# Mutations in a nanobody directed at an IRG-type G domain-containing protein

The nanobody covers a largely helical surface of its target, an IRG-type G domain-containing protein. Aliphatic side chains lie among acidic and basic ones on this surface, and neighbouring loops add polar and aromatic groups. All structures and outcomes described here are computed predictions, and none has been measured.

Target sequence: MGSWTSSTKADSVCVAVIGPPAAGKSSLINALLGNENQKPVQNPPTKFTHPKYPNVTIWEFHSVCSMGSDMNQYDLLIIVSSVDRFAADSVRLAKECQAKGKACYFVRTKIDSDVQKFQATITSIRQLDRFLEEIASSCSDSLAQEDVQSSSIFLVCNTNTESYNFPLFRDTIEEKIRELNKYGWIWSPILYLCVCIVSHGDHFENHVKFFRAGVSDC

Starting nanobody sequence: QVQLQESGGGLVQAGGSLRLSCAASGRTSNPKLMGWFRQAPGKEREFVAAISKTGIYKKYVDSVKGRFTISRDNSKNTVYLEMNSLKPEDTAVYYCGAGRDFSDDVDDPELYDYWGQGTQVTVSS

Computed backbone of the complex, before any changes:
């Protein structure tokens, strides 16, 4: 058994998480990955490895400036803010990513602090839903001022992963990662080796039938 | 005006799974209330599940709790109903509805201003 079953760099999925200091980026990533007891990271850029998908990496950045010049290396962008306005340079980057067909999500953290501040006036599910909707609309209006139309704003509390939009955010990101990761197995070293062997000796036996999936050959 | 298009229905054996989708189009913007109802032959339209625009608040009829999950993706203007552990009594035409507000009364079809054409779900024993 060789190292042929290892993932390759061609199969890599890179996620960028961007937001100002204290926006909750590290806690969001740790809550998403189930790493609640990880030690504080020192300075971005910081790399996290997905515990389930070894070819998936998540990078934490304080700003677009700290990401360097090559934005094409990231397959998925998560923009984080603890207030209803996202940083203008991050929104501009999101606009570029959307134009290239890359997934881009906006996360408003610390939503529990907003709810707690007004808990005396929020006494029903309808009032709470309207309050949260107003925050989401405020975020969307801020994006629209920068000509970004976004309908995916996740309101989260990183310390309560079963409340607000955190379950939806987790499911959305996991589904997107699975989607991106699905194509990484098409060029498995085992499948490549089978093709090479059959191509070399293709006139001998029924082993030619090892060719798969619409490849009729030689 | 909001137009709703359901998809994902079909024939499945008892215990099986299906995922329904409801794509919203027209005036755009995600409706504040999205819900699923179902109607078996000769019966009135029955509430199944509802979800708020933020996706934070959900309601289910008791008979589907633990088996069905409603979700939405506002970037795609789409609402989903994941149906697991399907039973013959789940057989119906499933309708997607859109309304104005999520509240405790979302099981009332009068809260929904727009409806899709429906998609057939048939669960065989």
């Amino acid at each position: 058994m060789g190292s042929w079953t290892s993932s390759t760099k061609a199969d890599s999925v890179c996620v960028a998480v961007i937001g100002p200091p204290a926006a909750g980026k590290s806690s969001l990533i740790n809550a998403l990955l189930g790493n609640e007891n990880q030690k504080p990271v020192q300075n971005p850029p910081t790399k996290f490895t997905h515990p389930k998908y070894p070819n998936v990496t998540i990078w934490e950045f304080h700003s677009v400036c700290s990401m360097g010049s090559d934005m094409n290396q990231y397959d998925l962008l998560i923009i984080v803010s603890s207030v209803d306005r996202f940083a203008a340079d991050s929104v501009r980057l999101a606009k570029e990513c959307q134009a290239k067909g890359k997934a881009c999500y906006f996360v408003r953290t610390k939503i529990d602090s907003d709810v707690q501040k007004f808990q005396a006036t929020i006494t029903s599910i309808r009032q709470l839903d309207r309050f949260l909707e107003e925050i989401a609309s405020s975020c969307s209006d801020s994006l629209a001022q920068e000509d970004v139309q976004s309908s995916s704003i996740f309101l989260v509390c990183n310390t309560n992963t079963e409340s607000y939009n955190f379950p939806l955010f987790r499911d959305t990101i996991e589904e997107k990662i699975r989607e991106l990761n699905k194509y990484g197995w098409i060029w498995s070293p085992i499948l490549y080796l089978c093709v090479c062997i059959v191509s070399h000796g293709d006139h001998f036996e029924n082993h030619v039938k090892f060719f798969r999936a619409g490849v009729s050959d030689c | 005006q909001v137009q709703l298009q359901e998809s994902g229905g079909g024939l499945v054996q008892a215990g099986g799974s299906l995922r329904l989708s409801c794509a919203a189009s027209g005036r755009t913007s995600n409706p504040k209330l999205m819900g699923w109802f179902r109607q078996a032959p000769g019966k009135e339209r029955e509430f199944v599940a509802a979800i708020s625009k933020t996706g934070i608040y959900k309601k289910y009829v008791d008979s589907v709790k633990g088996r069905f999950t409603i979700s939405r993706d506002n970037s795609k203007n789409t609402v989903y109903l994941e149906m697991n552990s399907l039973k013959p009594e789940d057989t119906a035409v499933y309708y997607c509805g859109a309304g104005r507000d999520f509240s405790d009364d979302v099981d009332d079809p009068e809260l929904y201003d727009y409806w899709g054409q429906g998609t057939q779900v048939t669960v065989s024993s």

Residues are numbered sequentially along each chain, not by an antibody scheme. In the starting model, the binder's CDR2 lies across the target helix bearing Ile125 to Glu133 and reaches target Tyr164 and Asn165, while CDR3 meets target Ile125 and Arg130. Each round mutates the best design so far and is compared with it.

## Round 1: p.Tyr57Asp

For the binder in complex with the target, p.Tyr57Asp is predicted to be a strongly affinity-reducing change. Tyr57, in CDR2, rests against target Ile125, Leu128, Asp129 and Leu132, whereas the aspartate variant cannot be placed reliably. A short carboxylate probably covers the aliphatic patch poorly and is repelled by Asp129. The starting design is retained.

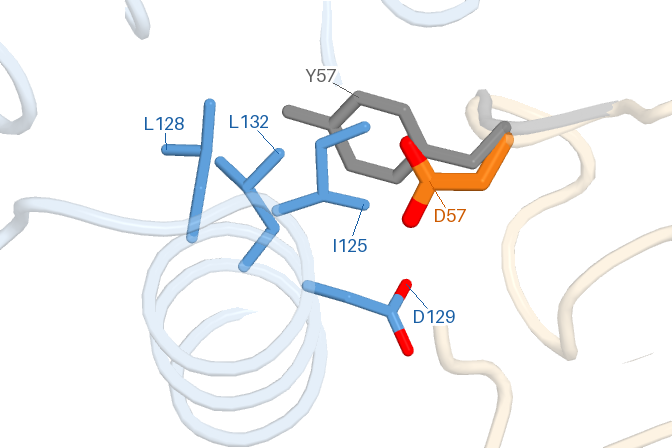
Close-up of p.Tyr57Asp overlaid on the earlier pose, with the old side chain in gray, the new one in orange, and target Ile125, Leu128, Asp129 and Leu132 in blue. Throughout, dashed lines are the polar contacts of just the one model drawn; the text counts only contacts that most of the models share.

## Round 2: p.Asp101Trp

Carrying p.Asp101Trp, the nanobody is expected to bind far more weakly than the starting design. Asp101, in CDR3, forms a salt bridge with target Arg130, and no dependable binding mode emerges with tryptophan. The lost charge, the bulky indole or both may be responsible. The mutation is discarded.

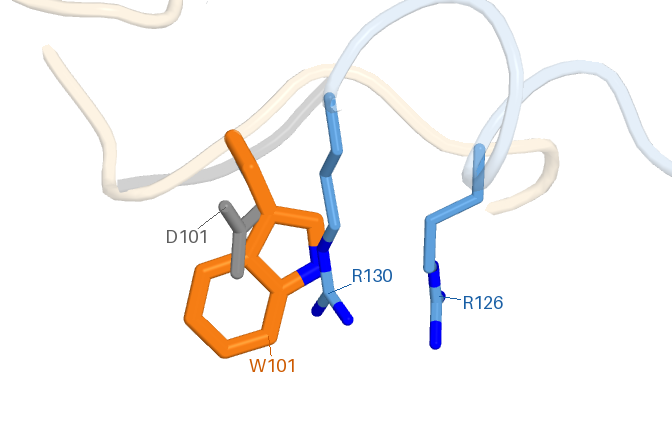
The p.Asp101Trp variant is overlaid on the earlier pose beside target Arg126 and Arg130.

## Round 3: p.Asn30Tyr, p.Tyr57Ala and p.Asp104Thr

Due to p.Asn30Tyr, p.Tyr57Ala and p.Asp104Thr together, the modelled interaction is severely undermined. Beforehand, Asn30 in CDR1 only grazes target Ser151, as Asp104 in CDR3 does target Ile125; afterwards, the pose is uncertain. Stripping the ring of binder Tyr57 from the aliphatic patch is a plausible cause, although the effects cannot be separated. None is kept.

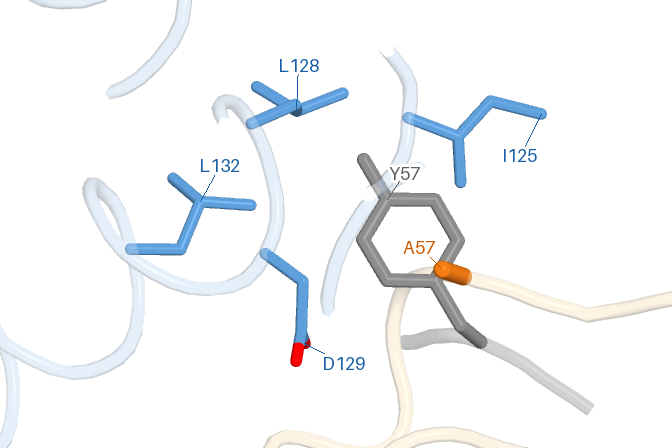
The p.Tyr57Ala site is shown with target Ile125, Leu128, Asp129 and Leu132.

## Round 4: p.Tyr57Leu

The p.Tyr57Leu variant is predicted to be a much stronger binder than the starting design. Leucine keeps the packing against target Leu128, Asp129 and Leu132 but gives up Ile125. Binder Lys32, Phe102 and Asp104 now sit against target Glu133, Asp129 and Ile125, respectively. Binder Ser52 loses its hydrogen bond to target Asp129, and framework Asn74 releases target Ser151.

A compact, wholly nonpolar side chain may suit this patch while letting the neighbouring loops settle onto the helix. This variant becomes the best design so far.

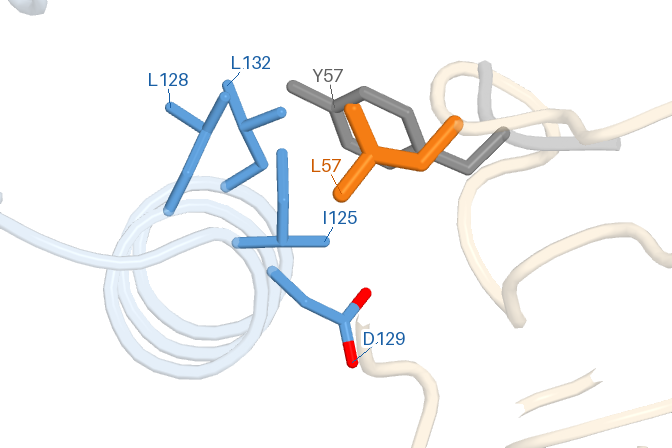
The p.Tyr57Leu site is shown with target Ile125, Leu128, Asp129 and Leu132.

## Round 5: p.Lys32Asn, p.Thr54Phe and p.Asp101Gly

In the complex, the combination of p.Lys32Asn, p.Thr54Phe and p.Asp101Gly is computed to be sharply affinity-reducing. In the parent, Lys32 in CDR1 leans on target Glu133, and binder Asp101 just brushes target Arg126 and Arg130. Thr54 in CDR2 fits against target Leu132 and Glu133, with a backbone hydrogen bond to Asn165. The variant has no trustworthy pose. Crowding by phenylalanine or added flexibility from glycine could contribute, but neither is isolated, and the set is dropped.

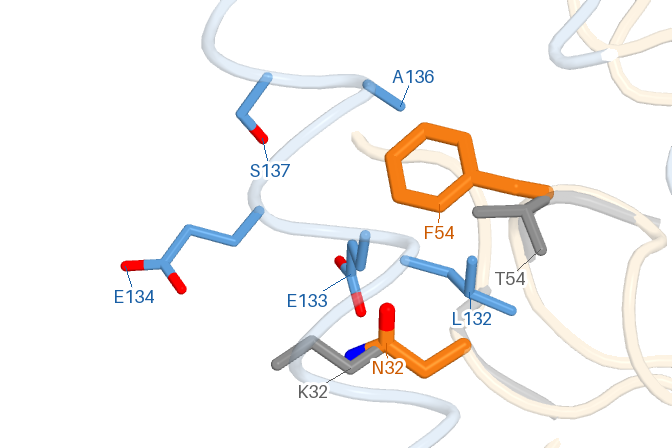
The p.Thr54Phe and p.Lys32Asn sites are overlaid on the earlier pose near target Leu132, Glu133, Glu134, Ala136 and Ser137.

## Round 6: p.Phe102Leu

With p.Phe102Leu, the nanobody is expected to be a weaker binder than the best design so far. Leucine at this CDR3 position still meets target Ile125 and Asp129, but binder Asp104 loses its packing against Ile125. The broader phenyl ring may support the loop better, and Phe102 stays.

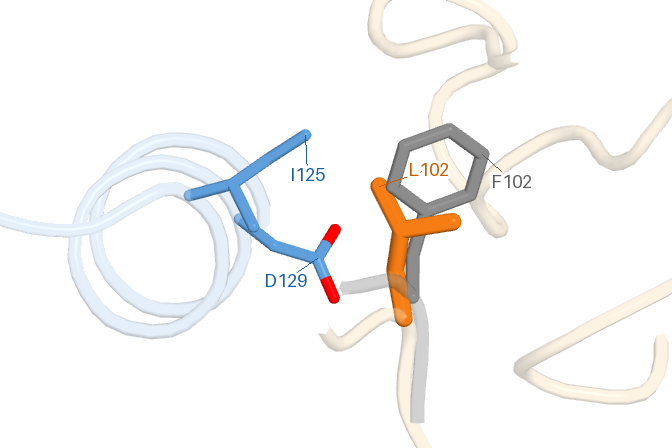
The p.Phe102Leu site is shown with target Ile125 and Asp129.

## Round 7: p.Ser52Gly

Owing to p.Ser52Gly, the predicted interaction is weakened. Both serine and glycine make only marginal contact with target Asp129, yet binder Leu57 comes away from target Leu132. The effect is probably indirect, perhaps through a more flexible CDR2. Ser52 is retained.

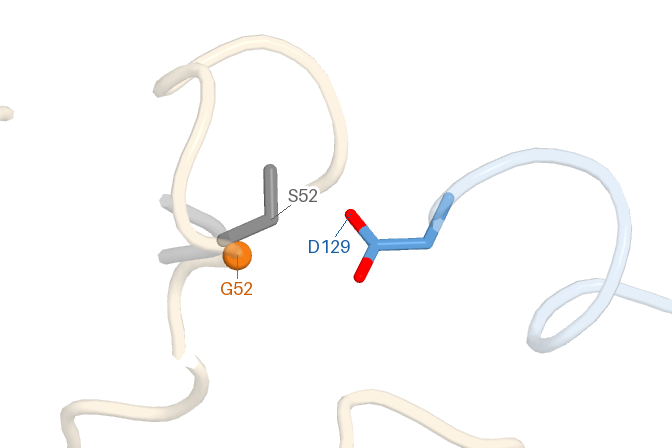
The p.Ser52Gly site is shown with target Asp129.

## Round 8: p.Lys32Arg

The p.Lys32Arg variant is modelled as a stronger binder than the best design so far. Where lysine simply rests on target Glu133, arginine adds a salt bridge to it and also lies against target Arg130. These gains appear to outweigh the close approach of two positive charges. Binder Leu57 again leaves target Leu132, so that loss alone need not be harmful. Arg32 is carried forward with Leu57.

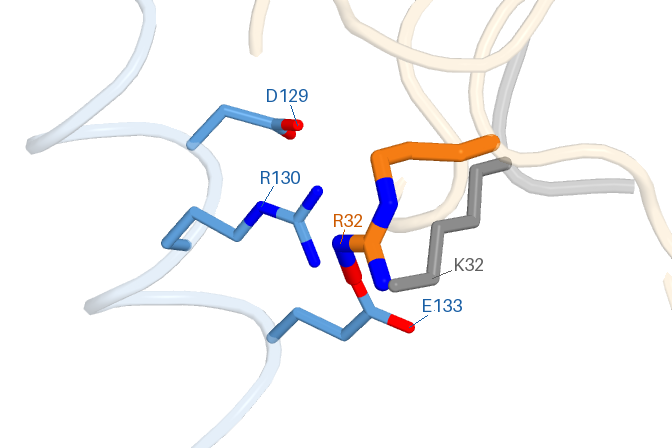
The p.Lys32Arg site is shown with target Asp129, Arg130 and Glu133.

## Round 9: p.Asp101Ser

For the bound nanobody, p.Asp101Ser is predicted to reduce affinity greatly. In the best design so far, Asp101 lies against target Arg126 and forms a salt bridge with Arg130; with serine, the binder's placement is unresolved. Since a small neutral residue fares badly, as tryptophan does, the missing negative charge is the likely cause. Asp101 stays.

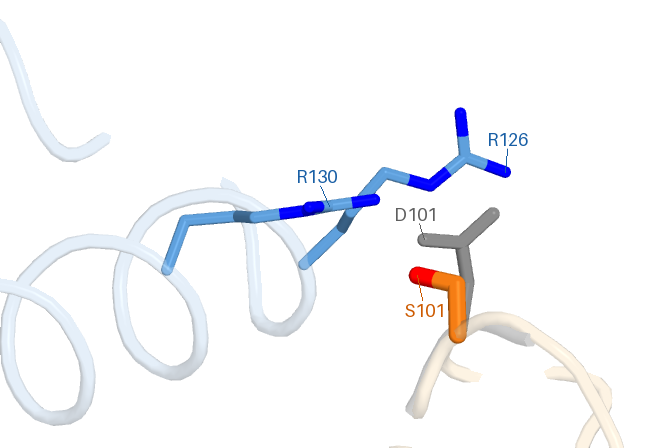
The p.Asp101Ser variant is overlaid on the earlier pose beside target Arg126 and Arg130.

## Round 10: p.Leu57Phe

Carrying p.Leu57Phe, the nanobody is expected to bind about as well as the best design so far. Phenylalanine extends the packing from target Leu128 and Asp129 to Ile125 and Leu132. Binder Ser52 regains its hydrogen bond to target Asp129, while binder Phe102 loses its packing there. These changes may offset each other, and Leu57 is retained in this round.

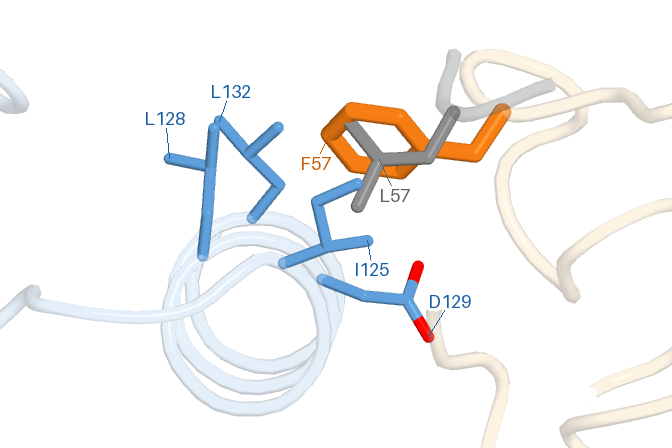
The p.Leu57Phe site is shown with target Ile125, Leu128, Asp129 and Leu132.

## Round 11: p.Phe102Glu

Due to p.Phe102Glu, the computed interaction is greatly undermined. The ring's packing against target Ile125 and Asp129 gives way to a glancing contact with Arg126. Binder Ser52 and Thr54 gain hydrogen bonds to target Asp129, but these apparently cannot replace the nonpolar cover over Ile125. The mutation is discarded.

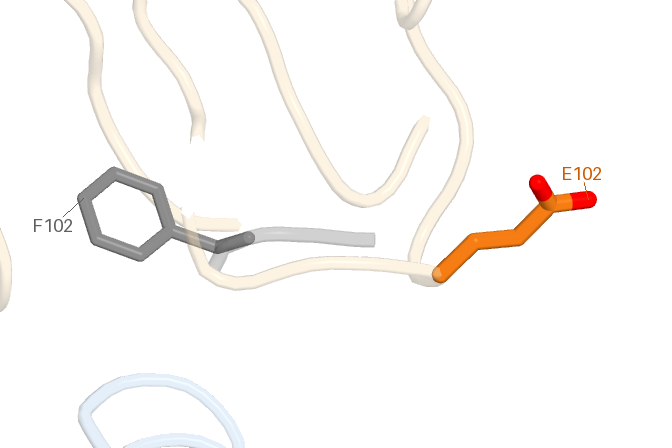
The p.Phe102Glu site is shown with the earlier binder overlaid on the new pose and no target residue drawn.

## Round 12: p.Lys53Arg, p.Gly55Gln and p.Leu57Phe

The variant with p.Lys53Arg, p.Gly55Gln and p.Leu57Phe is predicted to be a stronger binder than the best design so far. Within CDR2, Arg53 preserves lysine's packing and salt bridge with target Glu133. Gln55 reaches target Leu168, whereas glycine only skims Asn165, and Phe57 again adds target Ile125 and Leu132. Binder Arg32 loses its salt bridge to target Glu133, and binder Phe102 its packing against target Asp129.

Because p.Leu57Phe alone is neutral, the gain probably involves one or both of the other mutations, possibly in concert with it. All three are carried forward.

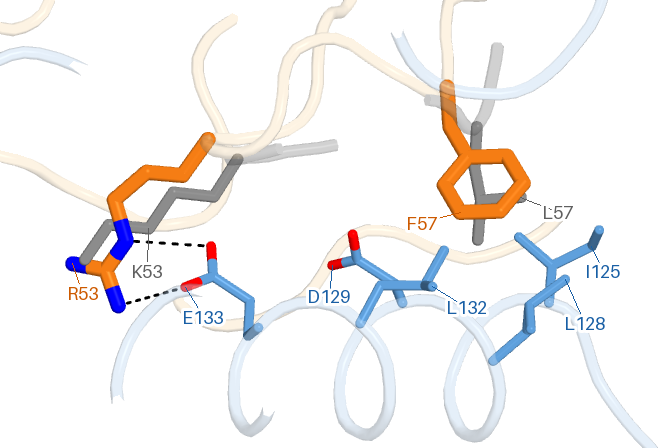
The p.Leu57Phe and p.Lys53Arg sites are shown with target Ile125, Leu128, Asp129, Leu132 and Glu133.

## Round 13: p.Ile56Arg

In the complex, p.Ile56Arg is computed to be a strongly affinity-reducing change. Ile56, in CDR2, nestles among target Leu132, Tyr164 and Asn165, and the arginine variant finds no convincing pose. A long, charged side chain probably fits this largely nonpolar site poorly. Ile56 is retained.

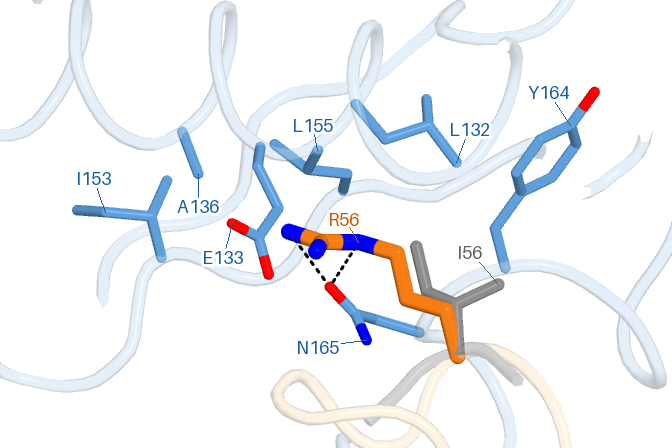
The p.Ile56Arg site is shown with target residues including Leu132, Leu155, Tyr164 and Asn165.

## Round 14: p.Ile56Leu

Bearing p.Ile56Leu, the nanobody is expected to bind far more weakly than the best design so far. Leucine meets target Leu132, Tyr164 and Asn165 just as isoleucine does, so the contacts do not explain the result. The β-branched shape of isoleucine may matter, and it stays.

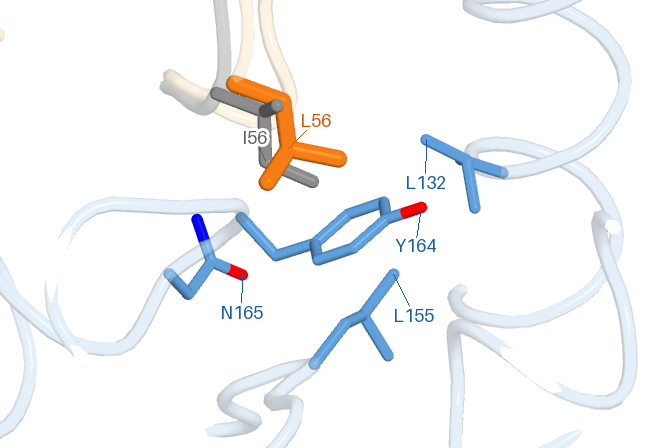
The p.Ile56Leu site is shown with target Leu132, Leu155, Tyr164 and Asn165.

## Round 15: p.Thr54Asp, p.Asp101Glu and p.Phe102Tyr

Through p.Thr54Asp, p.Asp101Glu and p.Phe102Tyr, the modelled interaction is severely weakened. In the parent, binder Thr54 engages target Leu132, Glu133 and Asn165, binder Asp101 meets target Arg126 and Arg130, and binder Phe102 covers target Ile125. The variant cannot be positioned with confidence. A new carboxylate near target Asp129 and Glu133 could be repelled, but the two conservative CDR3 changes may also contribute. None is kept.

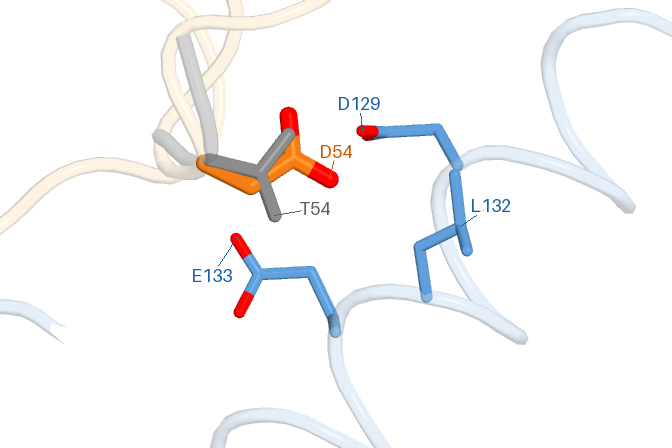
The p.Thr54Asp site is overlaid on the earlier pose beside target Asp129, Leu132 and Glu133.

## Round 16: p.Thr54His

The p.Thr54His variant is predicted to be a much weaker binder than the best design so far. Histidine keeps contact with target Glu133 and reaches Ala136, but loses Leu132 and the backbone hydrogen bond to Asn165. The pose shifts, and binder Phe57 also leaves target Leu132, suggesting that the ring is too large for this position. Thr54 is retained.

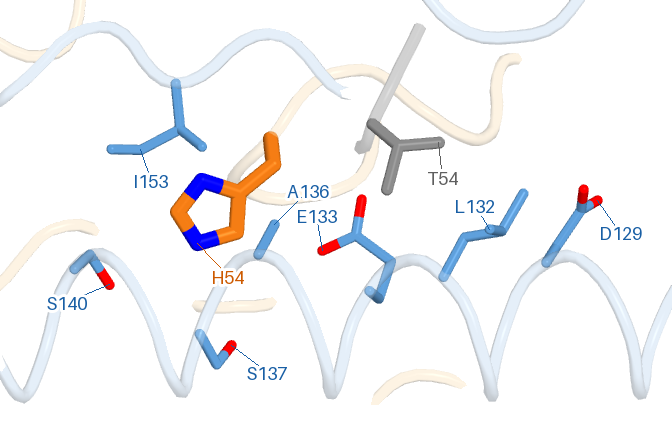
The p.Thr54His site is shown with target residues including Asp129, Leu132, Glu133 and Ala136.

## The design with p.Lys32Arg, p.Lys53Arg, p.Gly55Gln and p.Tyr57Phe

The best design overall comes from round 12. Its interface is modelled with confidence, and it is predicted to bind far better than the starting nanobody.

Final sequence: QVQLQESGGGLVQAGGSLRLSCAASGRTSNPRLMGWFRQAPGKEREFVAAISRTQIFKKYVDSVKGRFTISRDNSKNTVYLEMNSLKPEDTAVYYCGAGRDFSDDVDDPELYDYWGQGTQVTVSS

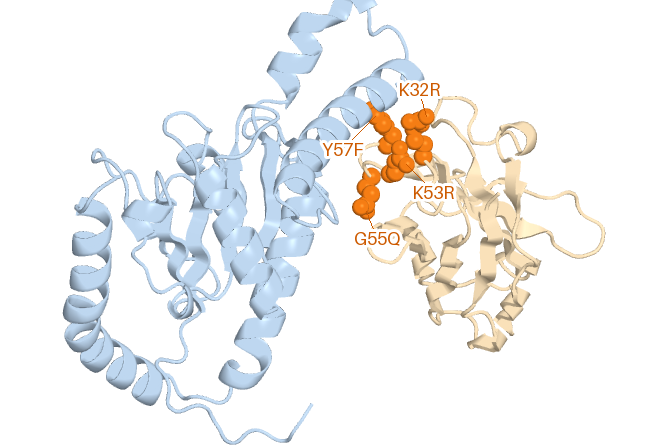
The whole final complex is shown with the target in pale blue, the binder in pale orange and the side chains that differ from the start as orange spheres.

The predictions favor an interface carried by CDR2 and supported by CDR3. Binder position 57 suits a sizeable nonpolar side chain, leucine or phenylalanine, over the patch around target Leu128. Position 54 suits a compact threonine beside target Leu132, position 56 an isoleucine against target Tyr164, and position 102 a phenylalanine on target Ile125.

Around this core, the models favor complementary charges: binder Asp101 by target Arg126 and Arg130, and binder Arg32 and a basic residue at 53 near target Glu133. Binder Gln55 extends the interface to target Leu168, although its separate value is untested. The predictions argue against charged residues at binder positions 56, 57 and 102, bulky rings at 54, glycine at 52 and loss of the carboxylate at 101. Even leucine is disfavored in place of Ile56 or Phe102, where shape appears to matter as well as hydrophobicity.